A minibinder against a MOSC domain-containing protein from Blautia

The surface covered by the binder lay on a MOSC domain-containing protein from Blautia and comprised a stretch of helix and several loops, where lysines and an arginine surrounded a few nonpolar side chains. All structures and binding effects described here, however reasonable they look, were computed and not measured.

Target sequence: MSGDKALGKVLAILLYREKGMPGKSVKSVLAEESWGLEGDWHKENKERQITILPREARQRNQEGFCLKKFKENIQTTGIDFSQICPGDQIRIGETVIQVTGTLKKCYPEICSLAARKEHCSLKEQCVFGMILRSGRICIGDEVEILEKDPAGKMIEDPELKIDKTSL

Starting binder, 89 residues: GGEAEEAGYDPEEFEEFQDDVVEELRERARAGASEAALELAIGFVKTYSKLPRFRREFRREKREEVRRDPNLTPAEREIFEFLLRALAQ

Here is the predicted structure of the unmutated complex.
Amino acid sequence: MSGDKALGKVLAILLYREKGMPGKSVKSVLAEESWGLEGDWHKENKERQITILPREARQRNQEGFCLKKFKENIQTTGIDFSQICPGDQIRIGETVIQVTGTLKKCYPEICSLAARKEHCSLKEQCVFGMILRSGRICIGDEVEILEKDPAGKMIEDPELKIDKTSL
Amino acid sequence: GGEAEEAGYDPEEFEEFQDDVVEELRERARAGASEAALELAIGFVKTYSKLPRFRREFRREKREEVRRDPNLTPAEREIFEFLLRALAQ
Repeated sequence: MSGDKALGKVLAILLYREKGMPGKSVKSVLAEESWGLEGDWHKENKERQITILPREARQRNQEGFCLKKFKENIQTTGIDFSQICPGDQIRIGETVIQVTGTLKKCYPEICSLAARKEHCSLKEQCVFGMILRSGRICIGDEVEILEKDPAGKMIEDPELKIDKTSL
Repeated sequence: GGEAEEAGYDPEEFEEFQDDVVEELRERARAGASEAALELAIGFVKTYSKLPRFRREFRREKREEVRRDPNLTPAEREIFEFLLRALAQ
């Protein structure tokens, strides 16, 4: 395999001090287990401590209601989240994120993409997650979707993954 | 995906939808809608978005009023037309 997997990179880090405010670009951020991103707005329920979207998704679709409103914390490049599912794990530098979900609902009556029956890259590529392992996330950090145990031992450290049955 | 609940209702996702609709109304209103019209539109989001049965009937009646009202500015017409589409969700 070409380097075993395509590794992504962190292109931008955006923090939103309050719900609904414009994002502030930073060069690094502390991600804390059970807390989220330092300086970022988050819900106490912890299901959406961090949001991730590839820049390629924004490049593919430049309009659409949800895309216009989506507020990613981490903008990535060089990685595809189309097959990601809740419970999957993403490594960003030394930080590990558990995927908690993606966008579930489309609003076709107000979305220009749905009106034109065009594909929506946001729904396909967005990631909501929680911090499983604390660390500092920096621009340029590698982004990797951690492999499940595929018939062999490809999972390096059991403590870096979460078993869906324990949720 | 296909993770939507059978009712299609997730309280957290619905609240985010309402906030996004309000943000869009504010953005469109900057093209020339009165503050009174904007406040009214926002009030409709908060009042009628959780009442699907009344929401459908309200939308039908209000669409006719918006279409026929000669006193709306173009921006005011746009925000009410957007609102009515958002309430159709």

Each variant was compared with the parent, the best design up to that point, and its changes were carried forward only if it came out ahead. Changes always refer to the binder.

The first variant was Glu13Leu + Phe17Tyr + Ala86Val. In helix 2, Glu13 had hydrogen-bonded to the backbone of target Lys105, and Phe17 had rested against target Phe65, Tyr107 and Ile110. Ala86, in helix 5, had grazed the same Ile110. Computed binding went down sharply, and the binder could not be placed reliably. Losing a hydrogen bond or pushing a hydroxyl into a nonpolar patch may have contributed.

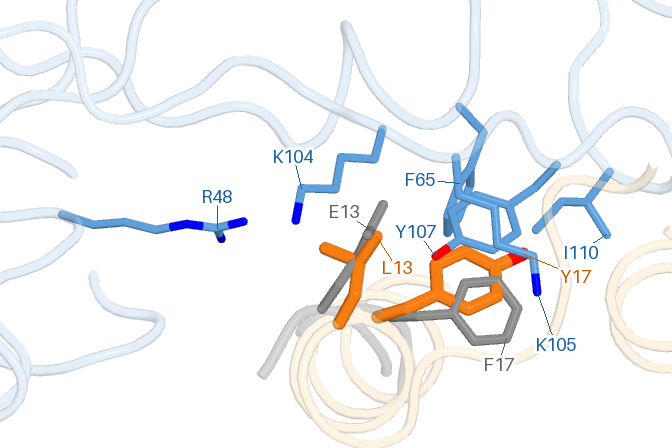
Phe17Tyr and Glu13Leu overlaid on the parent's pose near target Phe65, Lys105, Tyr107 and Ile110, with old side chains gray, new ones orange and target residues blue. The close-ups each come from a single predicted structure, whose polar contacts are dashed; the text counts only contacts that most of the models share.

Phe82Tyr altered a helix 5 ring that had lain against target Phe65 and Ile110. It was predicted to diminish binding, and no dependable pose emerged. The added hydroxyl was probably too polar or too bulky for these hydrophobic neighbors.

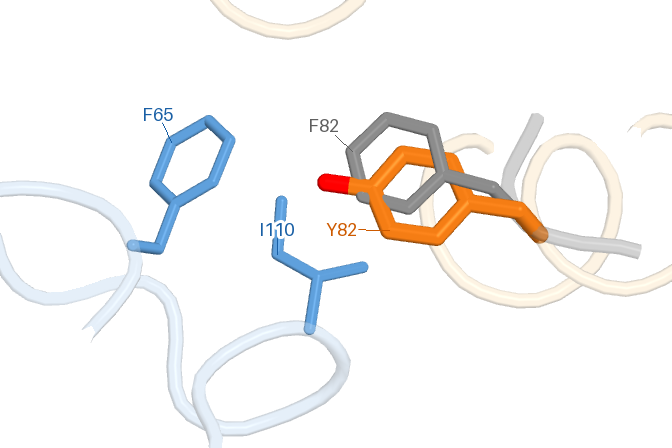
Phe82Tyr beside target Phe65 and Ile110.

Gly2Ser affected a loop residue that had made no lasting contact with the target. The prediction was essentially unchanged. Ser2 also stayed clear of the interface, which likely explained the result, although binder Tyr9 picked up a contact with target Tyr107.

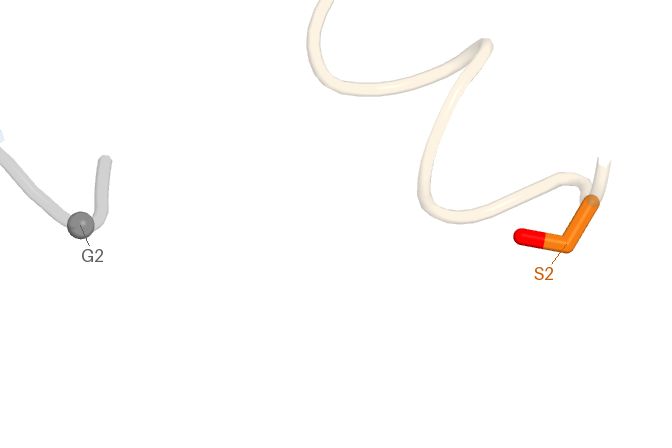
Gly2Ser, with the old binder overlaid on the new pose and no target residue near enough to show.

Asp20Asn removed the charge from a helix 2 residue that had leaned on target Phe65 and Lys69. It was predicted to be neutral. Asn20 kept both contacts, suggesting that shape mattered more than charge here. Elsewhere, binder Glu12 and Glu13 gained hydrogen bonds to target Asn45 and the Lys104 backbone, respectively, while binder Glu24 lost its salt bridge to target Lys68.

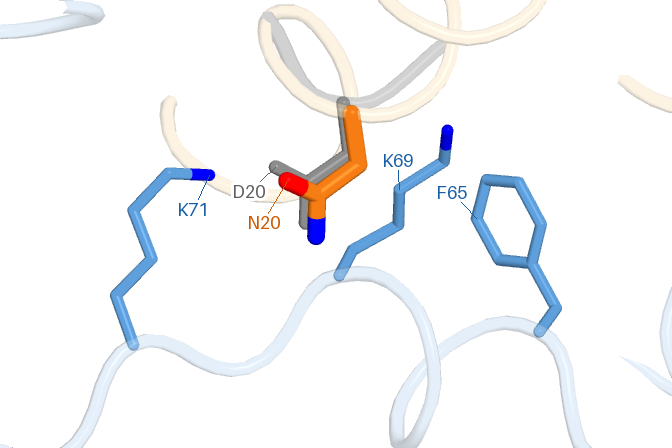
Asp20Asn with target Phe65, Lys69 and Lys71.

Gly8Glu added an acid at a loop position with no persistent target contact. Computed binding stayed about level. Glu8 found no partner either, so its charge presumably faced solvent.

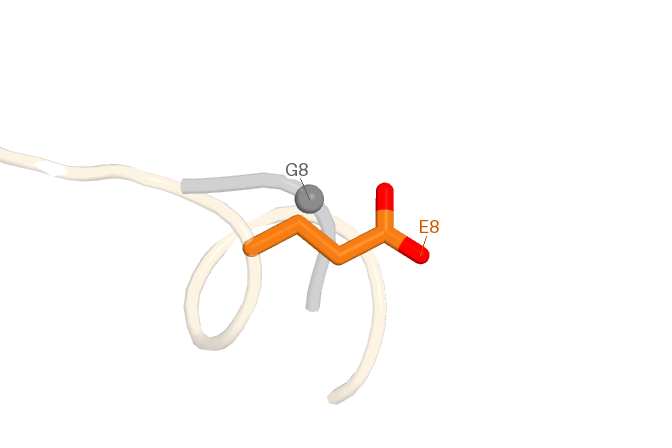
Gly8Glu, with no target residue close enough to be drawn.

Glu16His + Phe17Arg + Glu24Tyr fell entirely within helix 2. Glu16 had formed a salt bridge with target Arg48, Phe17 had covered the target's nonpolar patch, and Glu24 had touched target Phe65 and paired with Lys68 and Lys69. The variant came out far behind in the prediction, with its position on the target uncertain. Removing acids and adding arginine plausibly suited this basic surface poorly.

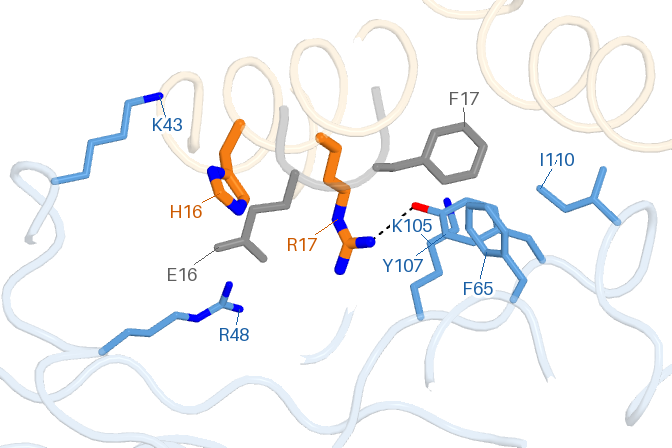
Phe17Arg and Glu16His near target Arg48, Phe65, Tyr107 and Ile110.

Glu16Ser + Phe17Ile + Glu27Gly replaced the same Arg48 partner and aromatic ring, plus a helix 2 acid that had bridged to target Lys68 and Lys69. The set was expected to hurt greatly, and gave no trustworthy binding mode. Lost salt bridges, a helix loosened by glycine or the branched shape of isoleucine could each have been responsible.

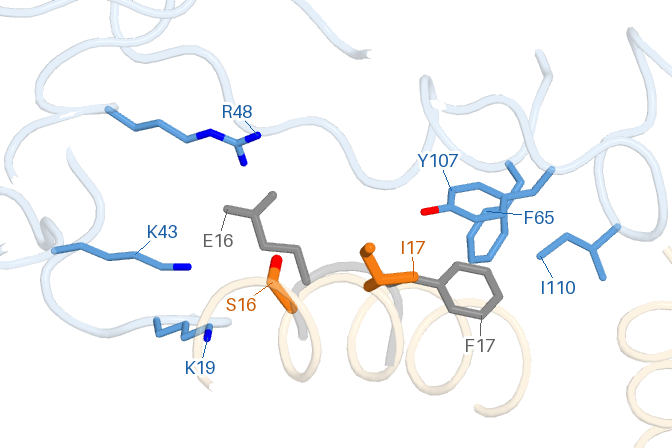
Phe17Ile and Glu16Ser overlaid on the parent's pose near target Arg48, Phe65, Tyr107 and Ile110.

In Phe17Leu + Glu23Phe + Thr47Ile, the ring on the nonpolar patch was exchanged along with Glu23, a helix 2 residue that had paired with target Lys71, and Thr47, which had sat in helix 3 without a stable contact. The combination was predicted to boost binding and became the parent.

The binder shifted on the target. Leu17 retained target Phe65, Tyr107 and Ile110, Ile47 reached target Tyr107, Glu109 and Ile110, and Phe23 only brushed target Lys69. Binder Phe14, Val21 and Leu40 now met target Tyr107, Phe65 and Ile110, respectively, while binder Phe82 left the patch and Gln89 parted from target Tyr107. Broader hydrophobic coverage probably accounted for the gain, though no single change could be credited.

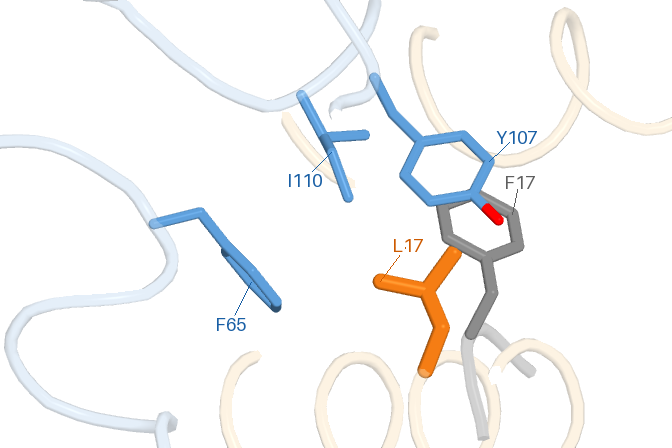
Phe17Leu against target Phe65, Tyr107 and Ile110.

Leu17Met put a longer, more flexible chain where leucine had touched target Phe65, Tyr107 and Ile110. It made little difference to predicted binding. Met17 held Tyr107 and Ile110 but not Phe65, and binder Glu13 lost a salt bridge to target Arg48. The contacts did not explain why these losses were tolerated.

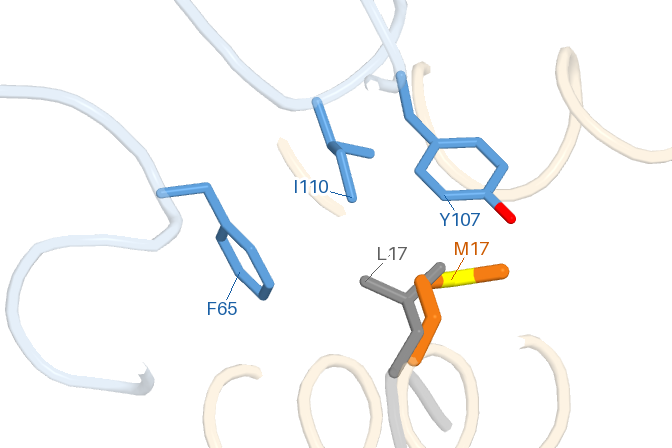
Leu17Met with target Phe65, Tyr107 and Ile110.

Asp10Glu + Asp20Asn + Glu24Lys involved acids that, in this parent, had paired with target Arg48, Lys71 and Lys69, respectively. Asp10 lay in a loop, and the other two also rested on target Phe65. Computed binding went down steeply, leaving no credible pose. Asp20Asn had been neutral alone, albeit in the earlier parent, so a lysine facing the target's lysines was a likelier culprit.

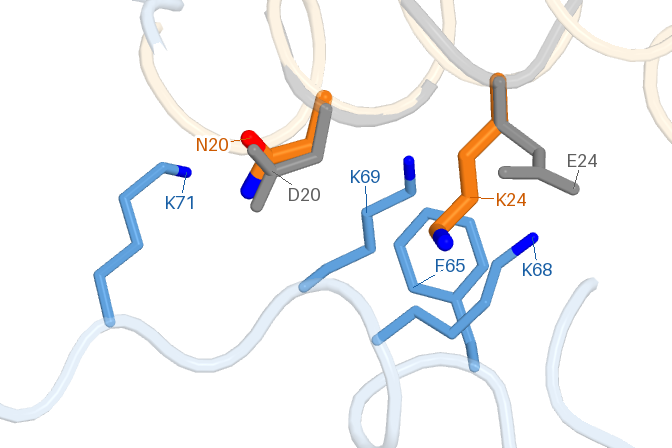
Asp20Asn and Glu24Lys overlaid on the parent's pose beside target Phe65, Lys68, Lys69 and Lys71.

The next variant was Gly8Gln + Glu24Asp + Ile47Asn. Gly8 had just skimmed target Lys105, Glu24 had engaged target Phe65 and Lys69, and Ile47 had nestled against target Tyr107, Glu109 and Ile110. It was predicted to be strongly deleterious, and its placement was unresolved. Polar asparagine may have spoiled the hydrophobic contact, and the shorter aspartate may have lacked reach.

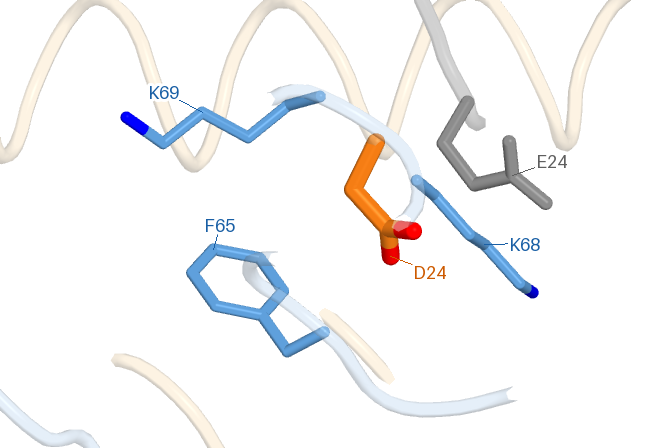
Glu24Asp near target Phe65, Lys68 and Lys69.

Phe23Asp exchanged a helix 2 ring that had made only glancing contact with target Lys69. This variant came out ahead in the prediction and became the parent. Asp23 lay against Lys69 and formed a salt bridge with it, while binder Asp10, Glu13 and Glu24 gained contacts with target Lys104, Leu103 and Lys68, respectively. An acid apparently complemented the lysine better than a largely unused ring.

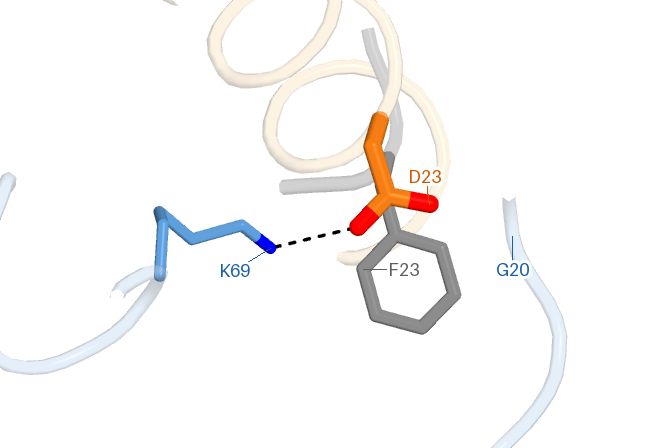
Phe23Asp with target Gly20 and Lys69.

Tyr9Met + Glu13Asn + Glu16Tyr altered the start of helix 2 and the preceding loop. Tyr9 had lain on target Lys105 and Tyr107, and both glutamates had paired with target Arg48. Glu13 had also touched target Leu103 and hydrogen-bonded to the backbone of Lys104 and Lys105. The changes were predicted to diminish binding substantially. Met9 had no stable partner, Asn13 only grazed target Arg48 and Tyr107, and Tyr16 settled on target Lys104. Binder Asp10 and Phe14 lost their contacts too, suggesting that this end of the interface had loosened.

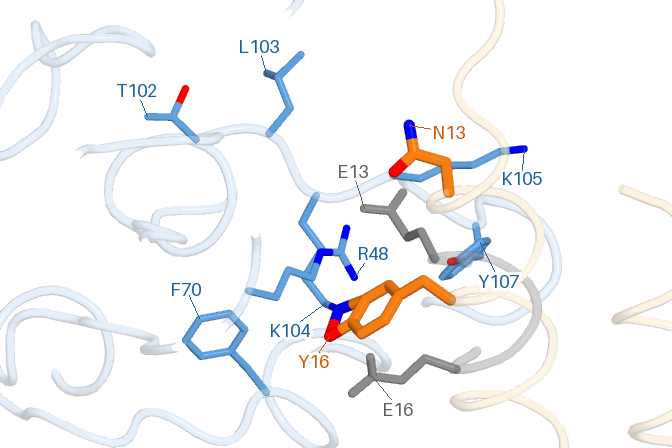
Glu13Asn and Glu16Tyr near target Arg48, Leu103, Lys104, Lys105 and Tyr107.

Glu12Arg reversed the charge of a helix 2 residue that had lightly contacted target Asn45. The expected effect was negligible. Arg12 formed a salt bridge with target Glu47, but such a peripheral pair probably added little.

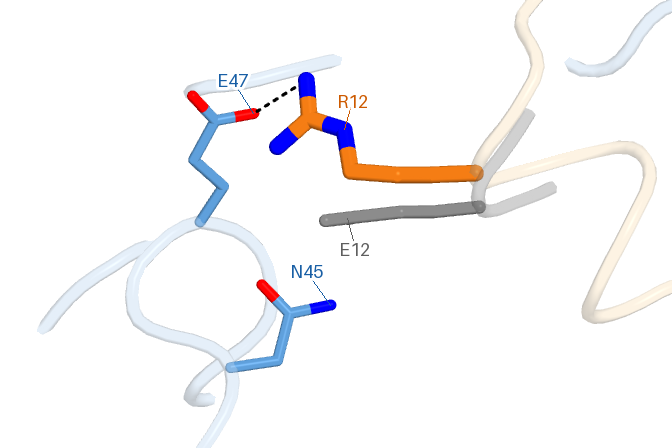
Glu12Arg with target Asn45 and Glu47.

Glu12Gln + Glu24Arg + Glu27Asp changed that peripheral residue and two acids that had each paired with target Lys68 and Lys69. Computed binding went down markedly. Gln12 brushed target Trp41, and Asp27 kept only the Lys68 bridge. Arg24 still lay on target Phe65 and hydrogen-bonded to its backbone, but no longer engaged the lysines. Farther away, binder Asp10 lost its hold on target Lys104, and Glu13 its hydrogen bond there. Poorer charge matching was the likely cause.

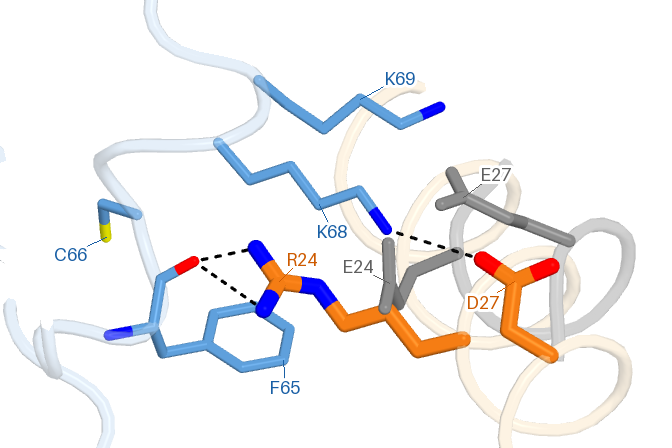
Glu24Arg and Glu27Asp beside target Phe65, Cys66, Lys68 and Lys69.

The best design overall carried Phe17Leu + Glu23Asp + Thr47Ile relative to the start. It came out far ahead of the starting binder in the prediction, and its interface was modelled with confidence.

Final sequence: GGEAEEAGYDPEEFEELQDDVVDELRERARAGASEAALELAIGFVKIYSKLPRFRREFRREKREEVRRDPNLTPAEREIFEFLLRALAQ

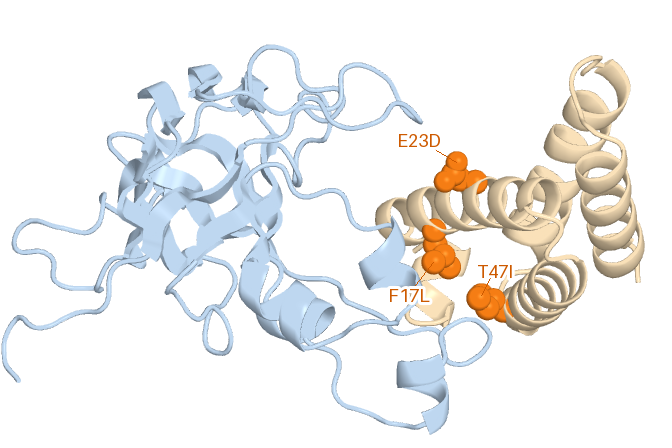
The final complex, with the target pale blue, the binder pale orange and side chains that differ from the start as orange spheres.

Overall, the predictions favored a hydrophobic center flanked by acids. Target Phe65, Tyr107 and Ile110 were covered by binder Leu17, Val21, Leu40 and Ile47, together with aromatic Tyr9 and Phe14, and methionine was also tolerated at 17. On one side, binder Asp23, Glu24 and Glu27 paired with target Lys69, the glutamates also reaching Lys68, and binder Asp19 met target Lys19. On the other, binder Glu13 and Glu16 paired with target Arg48, while binder Asp10 and Glu13 held the target loop around Lys104. Binder positions 2, 8, 12 and 20 accepted the single changes tried.

The predictions argued against a hydroxyl on Phe82 in the starting design and against phenylalanine at 23, where aspartate did better. They also disfavored polar residues at 17 or 47 and replacing the glutamates at 13, 16, 24 or 27, although those changes were only seen in combination with others.